# Redesigning an antibody against a Burkholderia DUF2384 protein

Our target is a DUF2384 domain-containing protein from Burkholderia, possibly a single domain of it.

Target sequence: MPIVSAQHFAAALHIDMQTLARLAHVHRNTISRLPGAESVQKYLRDALRVIRAATDISGDIRSTLFWYRNDPLPTFGYKTAEELISEGRTEDLLRYC

Starting antibody Fv: VH: EVKLVESEGGLVQPGSSMKFSCTASGFTFILSLMAWVRQVPGKGLEWVANIEGLKGNTDYLDSLKSRFIISRDNAKNILYLQMSSLKSEDTATYYCARQTTPYTLSYWGQGTTLTVSS VL: DIVMTQSQKFMSTSVGDRVSVTCKASQNVGNKLAWYQQKPGQSPKALIYSASTRQSGVPDRFTGSGSGTDFTLTINNVQSEDLAYFCQQFYENEFTFGGGTKLEIK

Every structure and outcome here comes from computation, not from experiment.

## H:tyrosine 107 to arginine

For H:tyrosine 107 to arginine, the model expects binding to hold. H: and L: mark the antibody's heavy and light chains, each numbered sequentially, and unprefixed residues are the target's. H:Tyr107, in CDR-H3, only grazes Phe66, and arginine finds no lasting partner, so there seems little to lose. The starting design remains our baseline, the best so far.

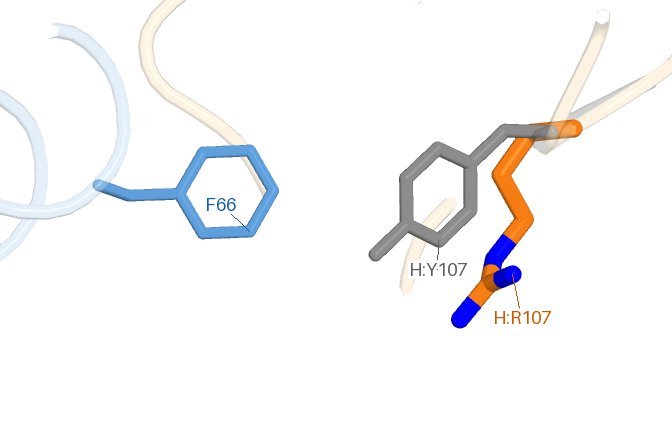
H:tyrosine 107 to arginine near Phe66, with the old side chain gray, the new one orange and target residues blue. Throughout, dashed lines are the polar contacts of just the one model drawn; only those that persist from model to model count as bonds in the text.

## H:tyrosine 103 to tryptophan

Modelled with the target, the H:tyrosine 103 to tryptophan variant seems no different as a binder. This CDR-H3 tyrosine rests against Pro72 and Tyr78 and hydrogen-bonds to the Tyr78 backbone. Tryptophan merely brushes Tyr78, though a new backbone hydrogen bond from H:Leu33 to Asp71 may compensate. We keep tyrosine.

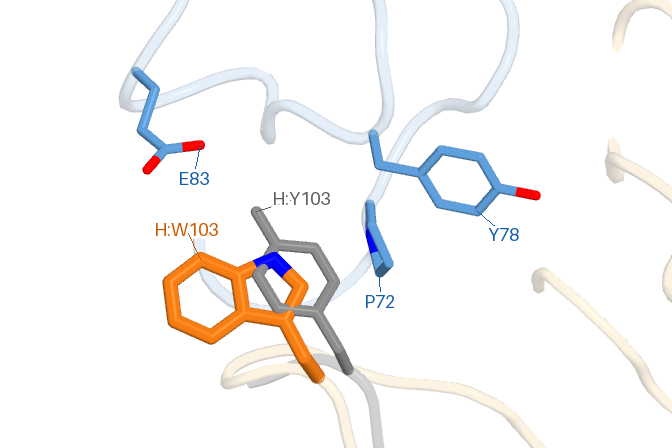
H:tyrosine 103 to tryptophan, with Pro72, Tyr78 and Glu83.

## H:glutamate 52 to phenylalanine

With H:glutamate 52 to phenylalanine, affinity is estimated to be below the baseline's. From CDR-H2, the glutamate lies against Pro74, Thr75 and Tyr96, hydrogen-bonding to Tyr96 and to both the side chain and backbone of Thr75. Phenylalanine cannot make those bonds and settles against Pro72, Pro74 and Tyr78, while H:Leu33 loses its hold on Pro74 and Tyr78. The ring apparently gives up a polar anchor and competes with a neighbor. Glutamate stays.

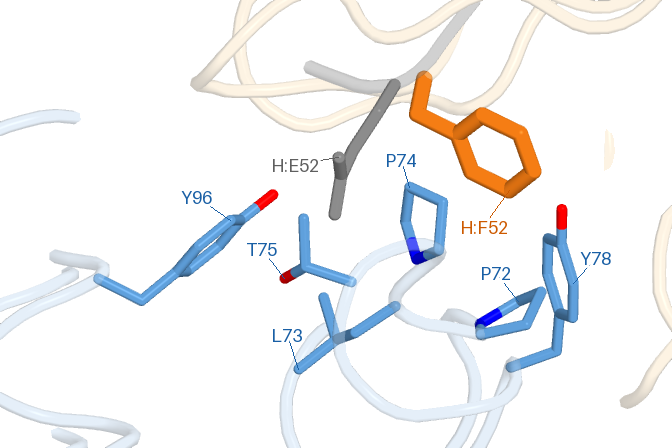
H:glutamate 52 to phenylalanine, with Pro72, Pro74, Thr75, Tyr78 and Tyr96.

## H:serine 32 to methionine and H:glutamine 99 to leucine

For H:serine 32 to methionine with H:glutamine 99 to leucine, the model expects binding to rise. The CDR-H1 serine hardly reaches Asp71, and the CDR-H3 glutamine hardly reaches Pro72. Now methionine lies against Phe66 and leucine against Pro72. H:Leu33 also gains a backbone hydrogen bond to Asp71, while H:Arg98 loses its salt bridge to that residue.

Nonpolar side chains plausibly suit these exposed rings better, but we cannot divide the credit between the changes. Both enter the baseline.

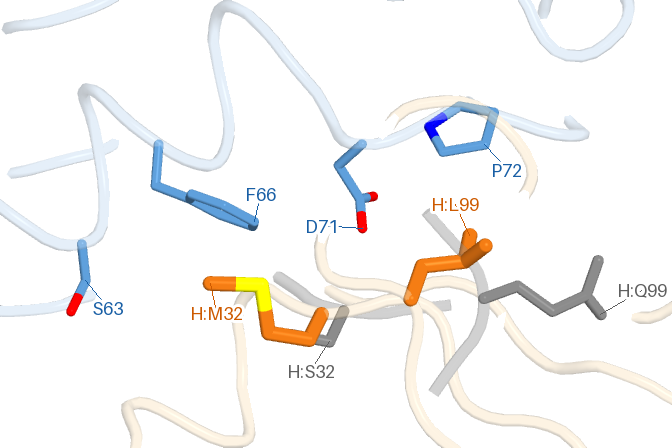
H:serine 32 to methionine and H:glutamine 99 to leucine, with Ser63, Phe66, Asp71 and Pro72.

## H:leucine 33 to tryptophan and H:tyrosine 103 to lysine

The variant combining H:leucine 33 to tryptophan with H:tyrosine 103 to lysine is, in the model, a far weaker binder. In the baseline, the CDR-H1 leucine touches Pro74 and bonds through its backbone to Asp71, while the tyrosine covers Pro72 and Tyr78. The variant cannot be placed reliably on the target, so we have no new contacts to read. Extra bulk or a charge beside this ring-rich loop could be responsible. We take neither change.

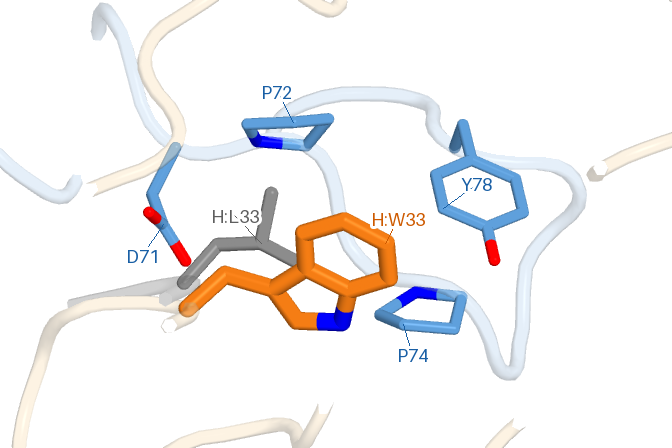
H:leucine 33 to tryptophan, with Asp71, Pro72, Pro74 and Tyr78.

## H:aspartate 59 to serine

For H:aspartate 59 to serine, estimated affinity is lower than the baseline's. The CDR-H2 aspartate sits against Tyr78 and hydrogen-bonds to it, whereas serine only skims Pro74 and Tyr78. A carboxylate is a good partner for a tyrosine hydroxyl, and serine is probably too short to stand in. We retain aspartate.

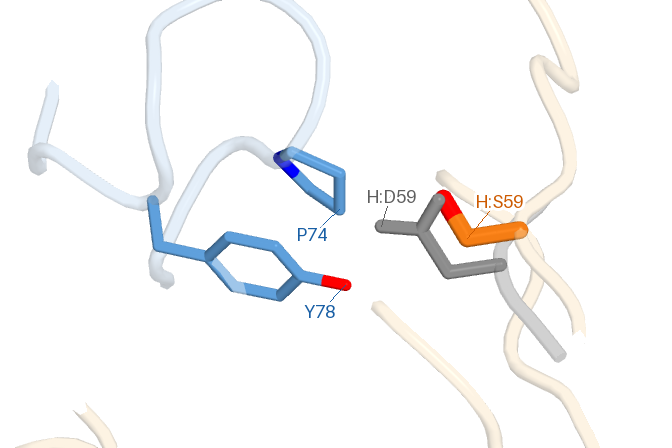
H:aspartate 59 to serine, with Pro74 and Tyr78.

## H:asparagine 57 to lysine

With H:asparagine 57 to lysine, the model expects binding to strengthen. In the current baseline, this CDR-H2 asparagine makes only glancing contact with Thr75. Lysine lies against Pro74 and forms no salt bridge, so the benefit may come from its long hydrocarbon stem. H:Gly53 loses a backbone hydrogen bond to Tyr96 and H:Leu54 leaves Trp67, yet the balance is favorable. Lysine joins the baseline.

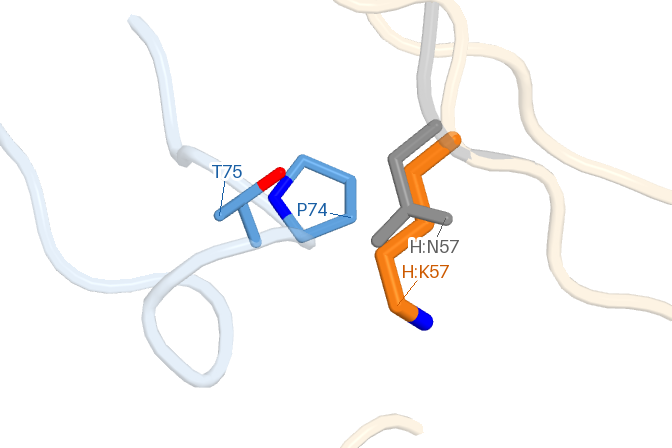
H:asparagine 57 to lysine, with Pro74 and Thr75.

## H:glutamate 52 to tyrosine and H:lysine 57 to tyrosine

Modelled in the complex, H:glutamate 52 to tyrosine with H:lysine 57 to tyrosine seemingly gives a weaker binder. H:Tyr57 keeps lysine's contact with Pro74 and adds Thr75. H:Tyr52 behaves like the earlier phenylalanine, turning toward Pro72 and Tyr78 and giving up the bonds to Thr75 and Tyr96, while H:Leu33 again loses Pro74. That resemblance makes H:Tyr52 the likelier cause, although this trial does not isolate it. The baseline stands.

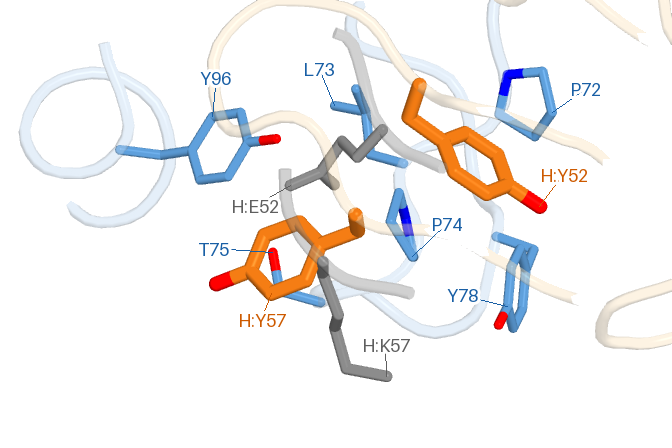
H:glutamate 52 to tyrosine and H:lysine 57 to tyrosine, with Pro72, Pro74, Thr75, Tyr78 and Tyr96.

## H:asparagine 50 to serine and H:glutamate 52 to glutamine

With H:asparagine 50 to serine and H:glutamate 52 to glutamine, affinity is estimated to be far below the baseline's. Yet look at these CDR-H2 residues: serine preserves asparagine's hydrogen bond to Tyr78, and glutamine preserves the bonds to Thr75 and Tyr96 while also touching Leu73. The contacts do not explain the drop. Glutamate's charge might matter, or asparagine's reach, but the trial cannot separate them. Both changes are dropped.

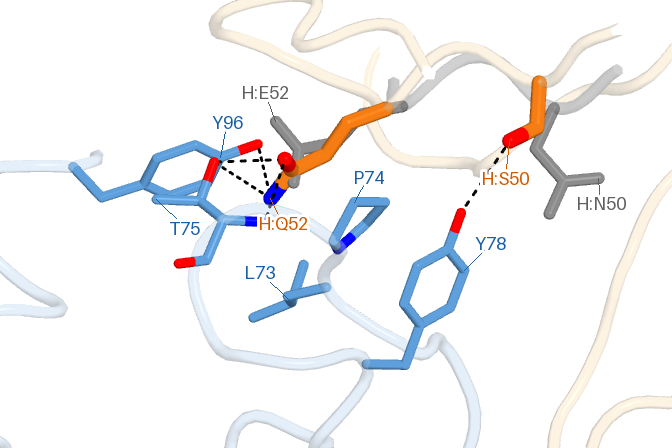
H:asparagine 50 to serine and H:glutamate 52 to glutamine, with Leu73, Pro74, Thr75, Tyr78 and Tyr96.

## H:threonine 28 to alanine

For H:threonine 28 to alanine, the model expects binding to rise. The CDR-H1 threonine touches the helical residues Ser58 and Ser63 and hydrogen-bonds to Ser63. Alanine bonds to Ser63 through its backbone instead. H:Met32 shifts from Phe66 to Ser63, H:Leu54 picks up Cys97, and H:Glu52 loses its bond to Tyr96. Perhaps a smaller side chain lets the loop settle more comfortably against the target. We carry alanine forward.

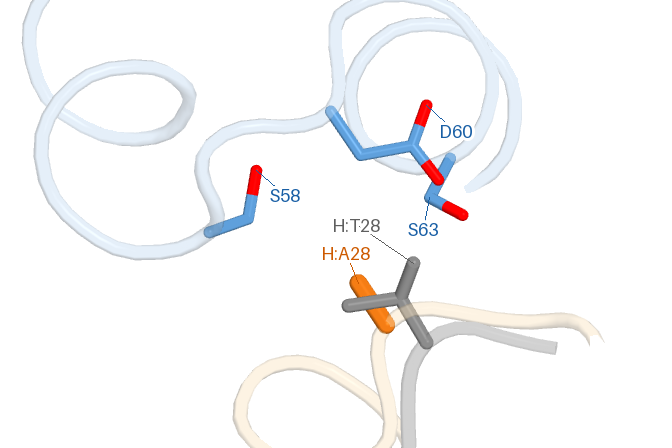
H:threonine 28 to alanine, with Ser58, Asp60 and Ser63.

## H:tyrosine 103 to phenylalanine

The modelled H:tyrosine 103 to phenylalanine variant seems to bind about as well as the baseline. The ring still meets Pro72 and Tyr78, but without the hydroxyl, the bond to the Tyr78 backbone disappears. Tryptophan also lost that bond at no clear cost, so it looks dispensable. With nothing gained, tyrosine stays.

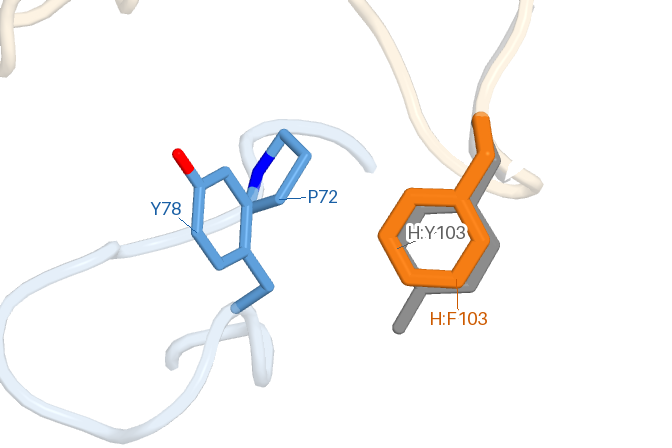
H:tyrosine 103 to phenylalanine, with Pro72 and Tyr78.

## H:threonine 100 to isoleucine

For H:threonine 100 to isoleucine, estimated affinity is close to the baseline's. Both of these branched side chains reach Phe66 from CDR-H3, and isoleucine also touches Asn70. The similar shape probably preserves the fit, while added nonpolar surface may offer little beside a polar asparagine. We keep threonine.

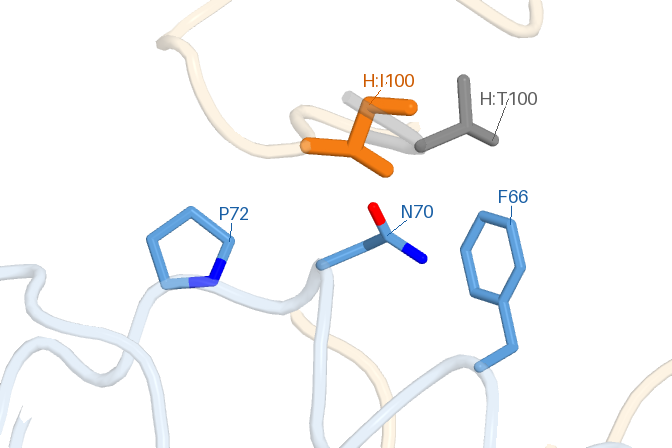
H:threonine 100 to isoleucine, with Phe66, Asn70 and Pro72.

## L:valine 29 to isoleucine

With L:valine 29 to isoleucine, the model expects binding to hold. Neither residue makes sustained contact with the target from this CDR-L1 position, so an extra methylene presumably has nothing to act on. The baseline is unchanged.

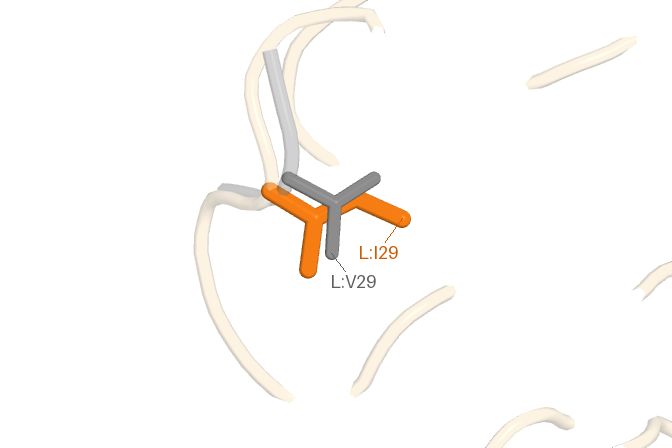
L:valine 29 to isoleucine, with no target residue near enough to draw.

## H:lysine 55 to phenylalanine

In the modelled complex, the H:lysine 55 to phenylalanine variant is seemingly a weaker binder. Both side chains lean on Tyr96 from CDR-H2, but with phenylalanine, neighboring H:Leu54 loses Cys97. A rigid ring may fit less easily here than flexible lysine, whose charge can also interact favorably with an aromatic face. Lysine stays.

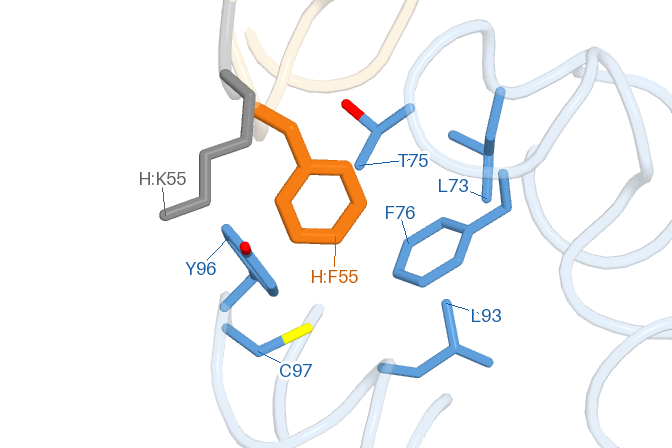
H:lysine 55 to phenylalanine, with Leu73, Thr75, Phe76, Tyr96 and Cys97.

## H:leucine 33 to asparagine

For H:leucine 33 to asparagine, affinity is estimated to be lower than the baseline's. Leucine now nestles against Pro72, Pro74 and Tyr78. Asparagine keeps the backbone bond to Asp71 and the contact with Pro74, and adds a hydrogen bond to the Pro72 backbone, but stops packing against Pro72 and Tyr78. The new bond apparently cannot repay the lost nonpolar fit. We keep leucine.

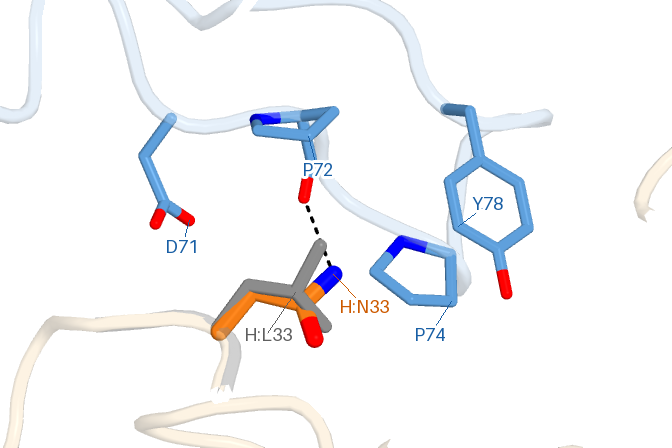
H:leucine 33 to asparagine, with Asp71, Pro72, Pro74 and Tyr78.

## H:arginine 98 to threonine

For H:arginine 98 to threonine, the model expects binding to stay level. This CDR-H3 arginine lies against Phe66, and threonine has no stable contact with the target. H:Met32 moves from Ser63 back to Phe66, possibly making up the difference, while H:Ala28 loses its bond to Ser63 and H:Leu99 leaves Pro72. The surface seems to allow more than one arrangement. Arginine remains.

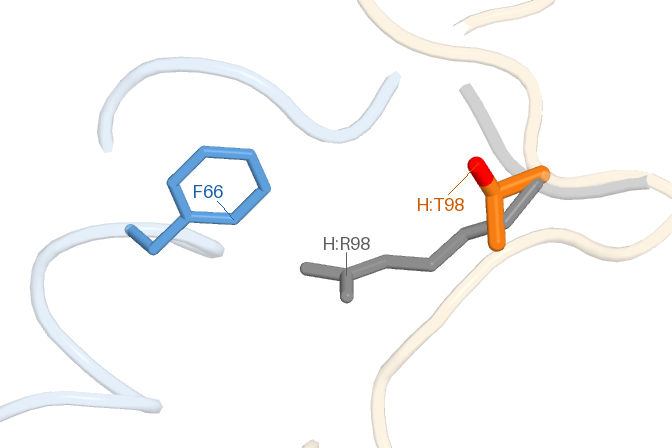
H:arginine 98 to threonine, with Phe66.

## H:leucine 99 to phenylalanine

Modelled with the target, the H:leucine 99 to phenylalanine variant seems no different as a binder. Leucine touches Pro72, and phenylalanine touches Tyr78 instead. Trading one nonpolar contact for another appears to be an even exchange, so we stay with leucine.

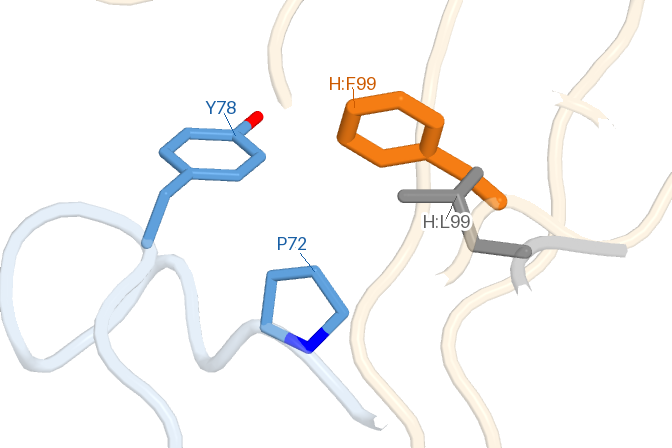
H:leucine 99 to phenylalanine, with Pro72 and Tyr78.

## H:glutamate 52 to methionine

With H:glutamate 52 to methionine, estimated affinity falls below the baseline's. Methionine occupies much the same place, against Pro74, Thr75 and Tyr96, and also reaches Leu73. What it lacks is hydrogen bonding to the side chain and backbone of Thr75. Filling the space is apparently not enough, and since the glutamine variant kept those bonds yet fared badly, charge may count as well. Glutamate stays.

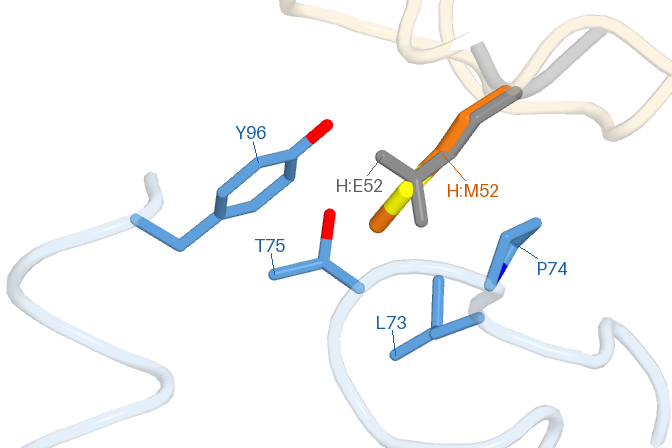
H:glutamate 52 to methionine, with Leu73, Pro74, Thr75 and Tyr96.

## The best design

Our best design carries H:threonine 28 to alanine, H:serine 32 to methionine, H:asparagine 57 to lysine and H:glutamine 99 to leucine. It is predicted to bind far better than the starting antibody, and its interface is modelled with confidence.

Final sequence: VH: EVKLVESEGGLVQPGSSMKFSCTASGFAFILMLMAWVRQVPGKGLEWVANIEGLKGKTDYLDSLKSRFIISRDNAKNILYLQMSSLKSEDTATYYCARLTTPYTLSYWGQGTTLTVSS VL: DIVMTQSQKFMSTSVGDRVSVTCKASQNVGNKLAWYQQKPGQSPKALIYSASTRQSGVPDRFTGSGSGTDFTLTINNVQSEDLAYFCQQFYENEFTFGGGTKLEIK

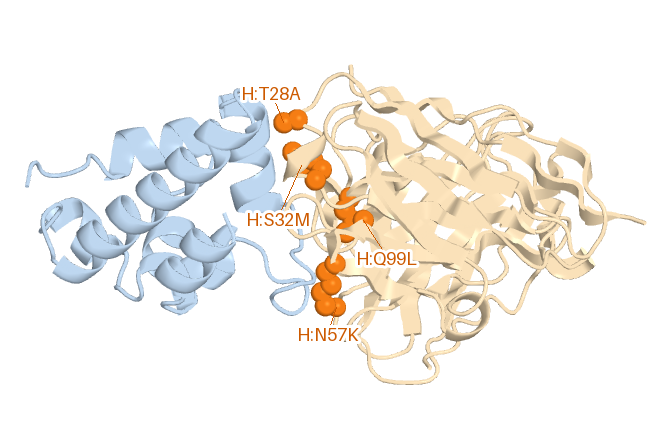
The whole final complex, with the target pale blue, the antibody pale orange and the changed side chains as orange spheres.

## What this target wants

The predictions favor a binder that grips the loop from Asp71 to Tyr78, mainly with its heavy chain. The rings of Pro72, Pro74 and Tyr78 suit hydrocarbon surfaces: H:Leu33, leucine or phenylalanine at H:99, and the stem of H:Lys57. At H:103, tyrosine, phenylalanine and tryptophan all serve. Polar partners belong at particular spots, with H:Glu52 on Thr75, and H:Asp59 and H:Asn50 on Tyr78, though the asparagine is never tested alone. The light chain adds L:Phe90 and L:Asn93 against Tyr78.

On the helices, the predictions favor a small residue at H:28 beside Ser63 and a flexible H:Lys55 on Tyr96. Nonpolar H:Ile30, H:Leu31, H:Met32 and H:Leu54 cover the surface around Ile57, Ser63, Trp67 and Cys97. The substitutions tried at H:98, H:100, H:107 and L:29 make little predicted difference.

The models argue against replacing H:Glu52 with a nonpolar or aromatic residue, shortening H:Asp59, making H:Leu33 polar or putting a ring at H:55. The largest predicted losses come from pairing H:Trp33 with H:Lys103, and H:Ser50 with H:Gln52. That latter pair keeps its hydrogen bonds, so even a conservative change with intact contacts needs checking.